The surface that this binder covers on P53 and DNA-damage regulated 1 has two main parts: an N-terminal helix that mixes leucines with glutamates, and a largely hydrophobic loop and helix at the C-terminus. The binder is a helical miniprotein of 80 residues.

Target sequence: MDAETQRVLEFLTQVEETAEDVLSTKQQIVDLDSKRNRNREALSAIKNEMSDTEKVKVCFGSIFIKFPKLKTTEMIHKDQQQLDEEIKALRKGLKEKVNRLNEIQGKPELKGYRIAPLSSDEVKIINSFLKG

Starting binder: SRRAKRRLKRLIRILRRVAREAEDDDITPEERQQYLKLFAILLKRIQEISGKDPSLKAFAERYLSKKVKRRIRRAFRLLQ

In silico complex, binder last:
Amino acid sequence: MDAETQRVLEFLTQVEETAEDVLSTKQQIVDLDSKRNRNREALSAIKNEMSDTEKVKVCFGSIFIKFPKLKTTEMIHKDQQQLDEEIKALRKGLKEKVNRLNEIQGKPELKGYRIAPLSSDEVKIINSFLKG
Amino acid sequence: SRRAKRRLKRLIRILRRVAREAEDDDITPEERQQYLKLFAILLKRIQEISGKDPSLKAFAERYLSKKVKRRIRRAFRLLQ
């Protein structure tokens, strides 16, 4: 494989790797936001359905432990703070990754590349693919 | 393996992009030949990675759609 072809493949690989990073980061944000929503629902249920003296079952794997309402609420609020911080960091990282992807795609590196003409062996490879 | 599937998925995405560029009406015949050559190189690499593992071969075939084949057939017609 000649040097020009290798450079084009490396460039296209870099574009796809950066795009994968963007999509992965977006999914991580969605996953954490879903947990924030579940925590918000749990806080609402605890506040509206329980007295201050009641205990809440909290699941740790397959084990349920009863905690006071106030302690459980504090645990959930702390988790919400940690999730907020994680999402903020991921959004900052996402912005940086999107900027990098835009910078890479703005480069005209595919134009002007000179690659050897299509060989008969290469035509055979393509024709075999088209038959299959 | 998960690593091999990730490599195949990446190569297939690049191959799909190359197929779109190869059928573009606004490129020169020389540029079209260059995209078709790149397509052949990528296809050979995909076949090398997947060729001995039926699971990887099935994975690659699932993502090498009729649309990709249609685009390459059109690119060959436009080259003639």

All structures and effects on binding here are a prediction model's presumably reasonable guesses, and none is measured.

At the start, binder helix 1 pairs arginines with target E17 and E20, helix 2 reaches both parts of the surface, and helix 4 covers target F129 and L130. Each candidate is built on the running best, and its swaps carry forward only if it takes that place. Swaps always name binder residues.

## Candidate 1: I41G

I41, on helix 2, rests against target M1. Removing its side chain is predicted to be neutral. Glycine only grazes target M1 and L9, so the isoleucine probably contributes little.

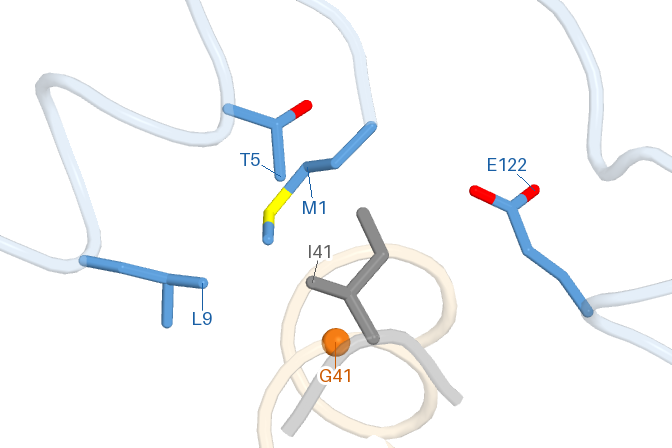
I41G near target M1, T5, L9 and E122, with the old side chain in gray, the new in orange and target residues in blue. In every panel, a dashed line is a polar contact in that particular model; the text follows the consensus of the predictions, so the two can differ.

## Candidate 2: Q34M/L38A/L43M/I72Y

Q34 hydrogen-bonds to the backbone of target Y113, while L38 touches target L9, L43 target I125 and F129, and I72 target L130. Computed binding goes down. The model finds no reliable placement for this binder, so contacts cannot identify the cause.

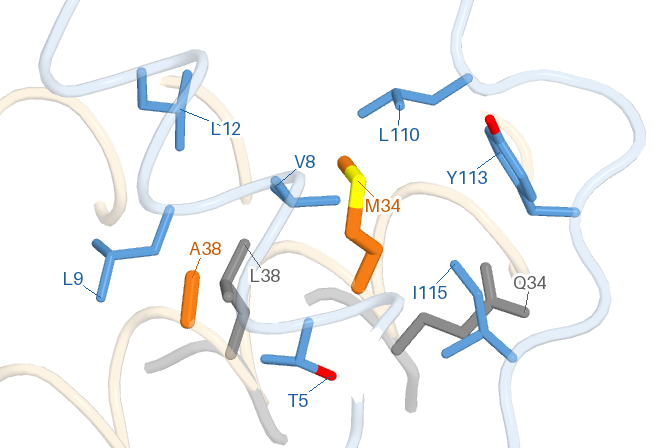
Q34M and L38A near target L9, Y113 and I115.

## Candidate 3: Q33T/I41A

On helix 2, Q33 brushes target P117 and L118, and I41 meets target M1. The pair is predicted to be helpful and enters the running best. T33 settles against target P117, while A41 still reaches M1. Closer packing on the proline may explain the gain, though neither swap is tested alone.

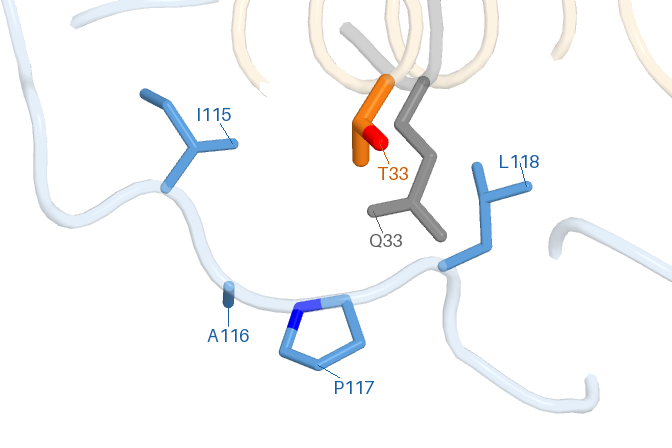
Q33T beside target I115, A116, P117 and L118.

## Candidate 4: R16I

R16, on helix 1, has no lasting contact with the target. Computed binding holds level. Isoleucine finds no partner either, as expected outside the interface.

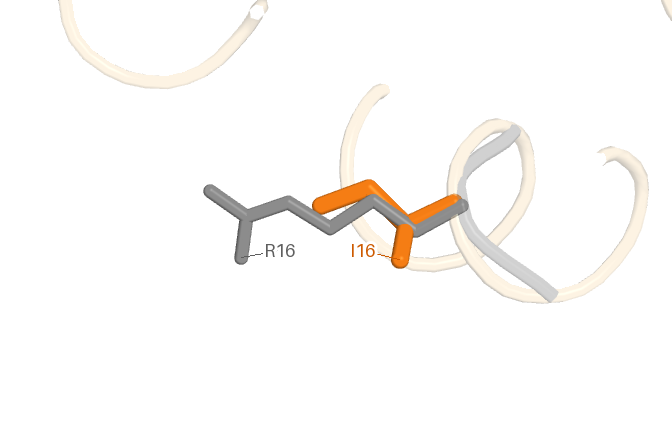
R16I, with no target residue near enough to draw.

## Candidate 5: R17F/E31K

R17 touches target L12 and hydrogen-bonds to the backbone of target G106; E31 lies against target L110. This candidate scores below the running best. F17 loses steady contact and K31 only skims the target. Phenylalanine cannot replace arginine's hydrogen bond, which may be part of the cost.

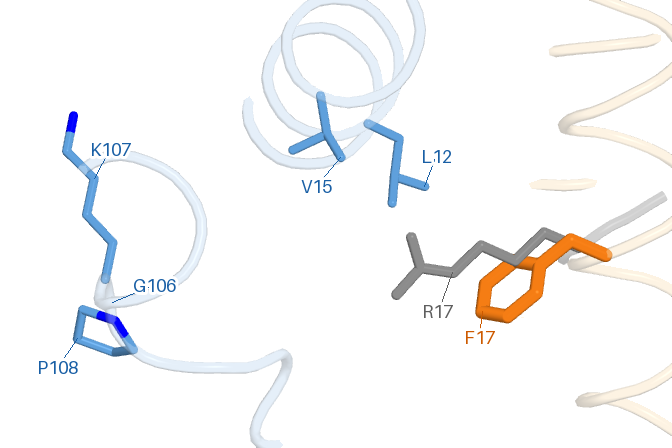
R17F near target L12, G106 and K107.

## Candidate 6: R6H/R13N

On helix 1, R6 grazes target E20, and R13 forms salt bridges with target E16 and E20. The swaps are predicted to be harmless. N13 hydrogen-bonds to target E16, perhaps making up for the lost charge pairs.

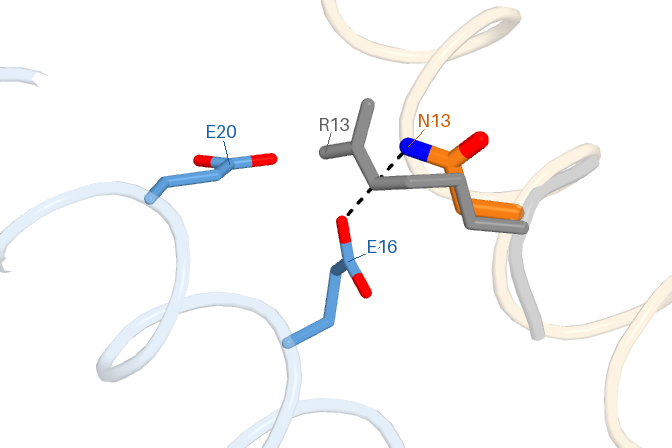
R13N with target E16 and E20.

## Candidate 7: E21L

E21 forms a salt bridge with target K107. Computed binding stays about the same. Leucine makes only glancing contacts, suggesting that this bridge is worth little, as is common for charge pairs exposed to water.

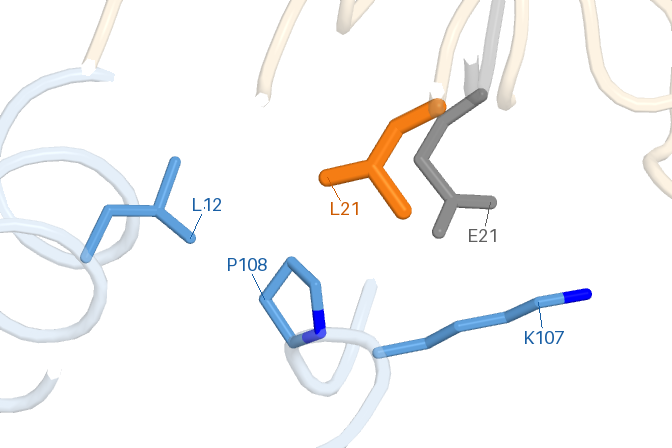
E21L near target L12, K107 and P108.

## Candidate 8: E30K/A40I/A41L/R73D

E30 skims the target loop around Y113, A40 sits on target E122 and I126, A41 meets target M1, and R73 hydrogen-bonds to the backbone of target L130. The set is predicted to be deleterious. I40 adds target I125, but K30 and L41 hold no contact and D73 lacks the hydrogen bond. Any of these losses could matter.

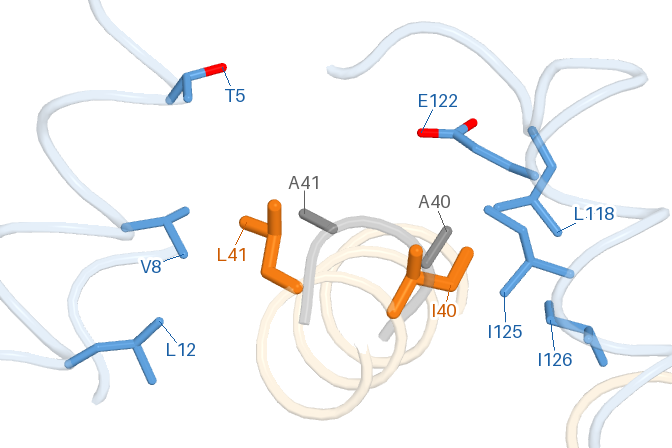
A40I and A41L near target V8, E122, I125 and I126.

## Candidate 9: I14N/E21L/L38M/L42M

I14, L38 and L42 cover the target's N-terminal helix around L9 and L12, and E21 pairs with target K107. Computed binding goes down sharply, and no dependable pose emerges. Since E21L alone is neutral, suspicion falls on the other swaps, which plausibly disrupt a hydrophobic patch.

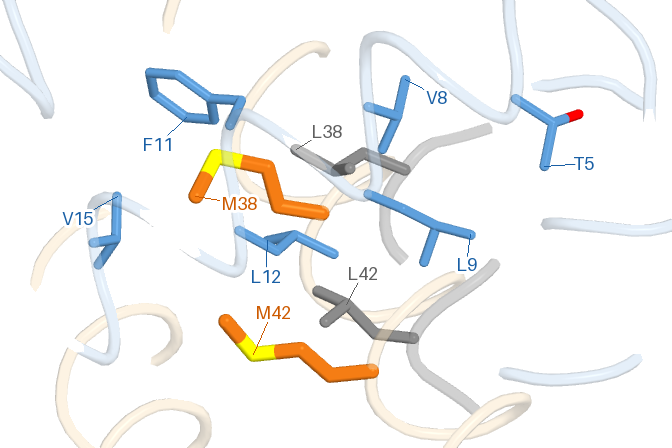
L38M and L42M near target T5, V8, L9 and L12.

## Candidate 10: R45A

R45, on helix 2, only brushes target M1 and L9. The alanine version is predicted to bind better and becomes the running best.

A45 lightly touches target F11, L12 and V15, and the whole binder shifts. R7 gains a salt bridge to target E16, while R13 loses its own. Removing a long, charged side chain probably lets helix 2 settle differently against a hydrophobic surface. Many binder residues now have new partners.

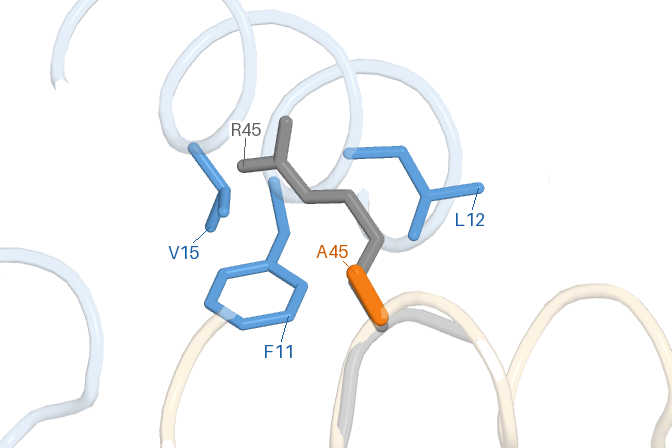
R45A near target F11, L12 and V15, with the old binder laid onto the new pose.

## Candidate 11: R7F/T33F/L36F/Q47L

R7 hydrogen-bonds to target T13 and pairs with E16. T33 and L36 share target L118, T33 also meets target P117, and Q47 touches target I125. Together the swaps are predicted to be harmful. All the new side chains still make contact, but F7 forms no polar bonds and F33 leaves the proline. Added hydrophobic bulk apparently does not compensate.

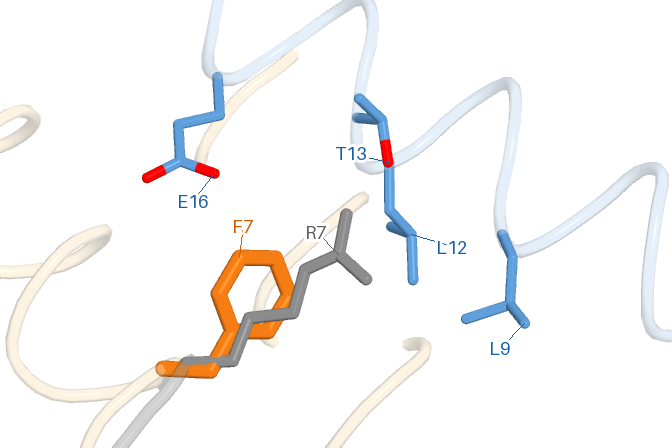
R7F near target L12, T13 and E16.

## Candidate 12: A41M/I72A

A41 now faces target V15 and L101, and I72, on helix 4, leans on target L130. The candidate scores level with the running best. M41 reaches target L101 and Q105, while A72 nearly loses its partner. Both swaps may be mild, or they may cancel.

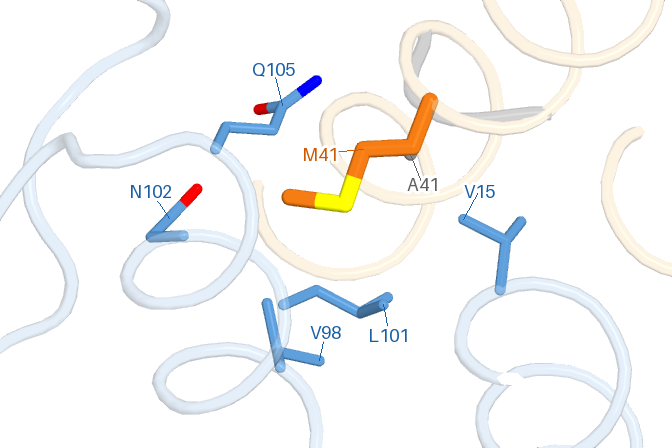
A41M among target V15, L101 and Q105.

## Candidate 13: Q34M/E48Q/K52L/F76M

Q34 touches target V98 and I115, E48 grazes target V8 and L12, K52 has no steady partner, and F76 covers target L118, I126 and L130. Computed binding goes up, and all four swaps join the running best.

M34 adds target L94, and Q48 meets target F11. L52 stays off the interface, and M76 gives up target L130. Flexible, nonpolar methionine seems well suited to the hydrophobic patch facing position 34, but its share of the gain is not isolated.

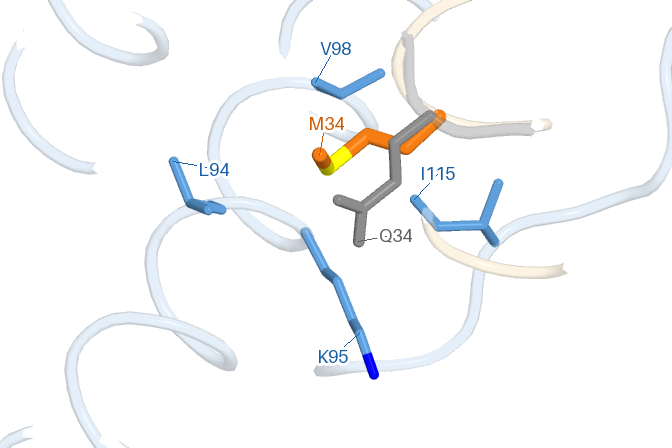
Q34M among target L94, K95, V98 and I115.

## Candidate 14: R17I/E30K/T33V/Q48R

R17 pairs with target E20, while E30 pairs with target K95 and hydrogen-bonds to the backbone of I115. T33 lies along the same target loop, and Q48 touches target F11. The result scores far below the running best. Both salt bridges vanish, V33 keeps only target P117, and R48 stays on F11. Repulsion between K30 and target K95 may add to the loss.

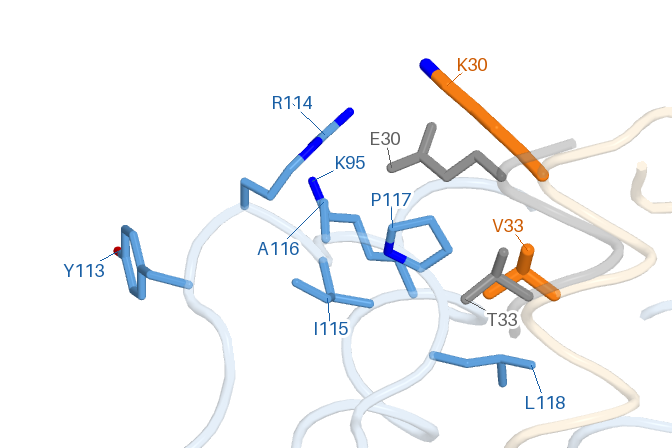
T33V and E30K near target K95, I115, P117 and L118.

## Candidate 15: L42F

L42 sits against target V15 and A19. With phenylalanine, the binder is predicted to bind worse. F42 retains only target V15, and although some contacts appear elsewhere, L36 and K37 lose packing on the target's C-terminal helix. The ring is probably too bulky for helix 2 to sit as before.

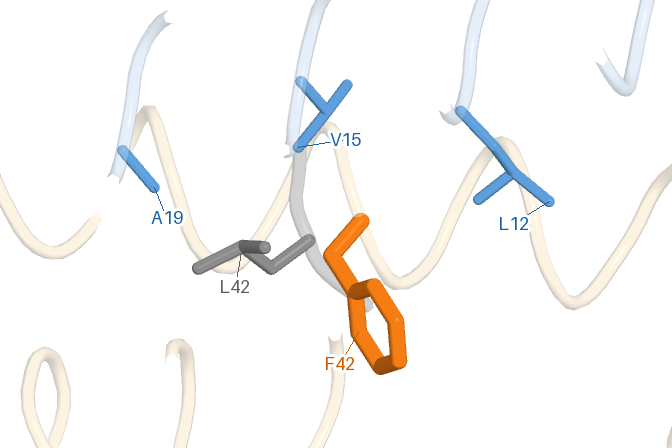
L42F near target L12, V15 and A19.

## Candidate 16: K69P

K69, on helix 4, lies across target F129 and L130 and hydrogen-bonds to the backbone of target G132. Proline is predicted to be deleterious. It keeps none of these contacts and, lacking a backbone NH, may also distort the helix.

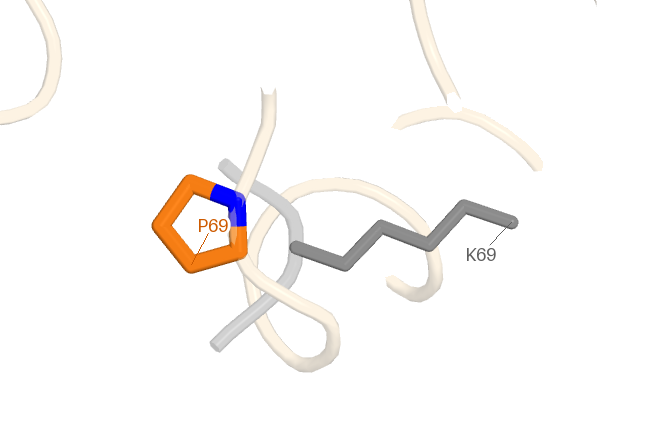
K69P, with the old binder laid onto the new pose and no target residue near enough to draw.

## Candidate 17: R17I/M34Q

R17 pairs with target E20 and touches L23, while M34 nestles among target L94, V98 and I115. Computed binding goes down steeply. I17 keeps target L23 without the salt bridge, and Q34 loses target L94. R17I also features in candidate 14's large drop, which suggests that the bridge matters, though neither candidate isolates it.

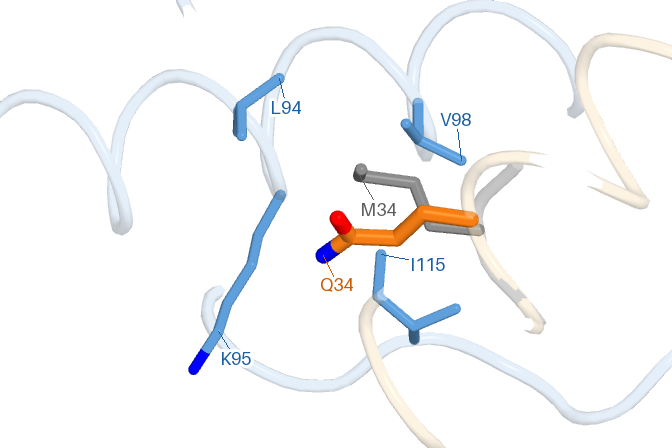
M34Q among target L94, K95, V98 and I115.

## Candidate 18: E30M/L43M/K44F/M76Y

E30 holds target K95 and I115, L43 and K44 share target I125, and M76 touches target L118 and I126. This combination scores below the running best. M30 keeps its packing but not its polar bonds, F44 leaves target I125, and Y76 leaves I126. Binder M34 also loses target L94 and I115, so the cost may be spread widely.

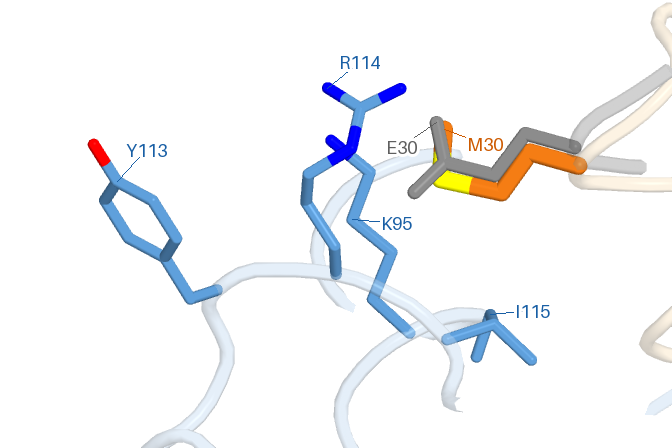
E30M near target K95, Y113, R114 and I115.

## Candidate 19: E30K/M34I/L36A/A41R

Along helix 2, E30 pairs with target K95, M34 sits in the patch around target V98, L36 spans target L118 and I126, and A41 meets target V15. The swaps are predicted to be very harmful. K30 loses the polar bonds and A36 loses target I126. I34 keeps its partners, while R41 brings charge against target V15 and L101. Misplaced positive charge is a plausible, unproven cause.

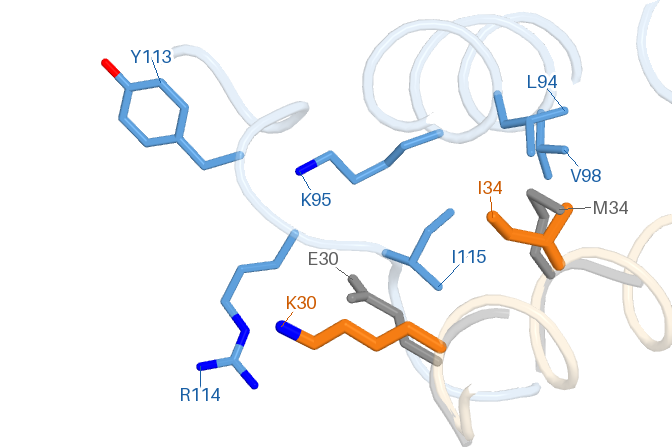
M34I and E30K near target L94, K95, V98 and I115.

## What this target wants

The overall best is candidate 13, which carries Q33T/Q34M/I41A/R45A/E48Q/K52L/F76M and is predicted to bind far better than the start.

Final binder: SRRAKRRLKRLIRILRRVAREAEDDDITPEERTMYLKLFAALLKAIQQISGLDPSLKAFAERYLSKKVKRRIRRAMRLLQ

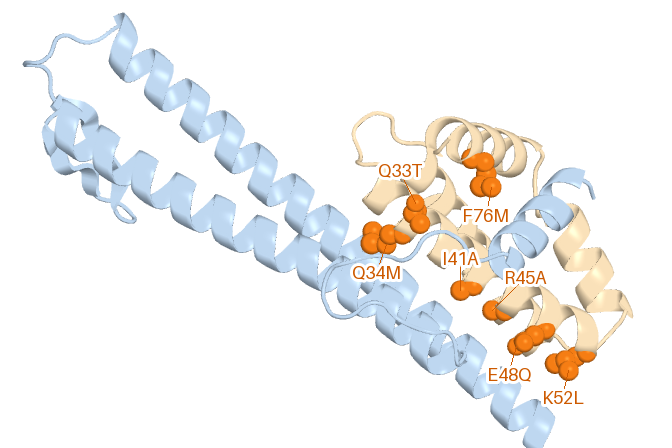
The final complex, with the target in pale blue, the binder in pale orange and side chains that differ from the start as orange spheres.

The final interface is modelled with confidence, and helix 2 carries most of it. Against target F11, V15 and A19, the predictions favor modest nonpolar side chains: alanine over arginine at binder position 45, and leucine over phenylalanine at 42. On helix 4, they favor lysine over proline at 69, reaching the target's C-terminus. Each of these preferences rests on a single swap.

Grouped swaps give softer support for binder M34 against target L94, V98 and I115, binder T33 against target P117, and two charge pairs: binder E30 with target K95, and binder R17 with target E20. Binder K37, which grips target E122 and the neighboring loop backbone, is never varied, so its importance is inferred from contacts alone.

The predictions thus favor a snug hydrophobic center flanked by complementary charges. They argue against extra bulk at 42 and proline at 69 and, less directly, against removing the positive charge at 17 or removing or reversing the negative charge at 30.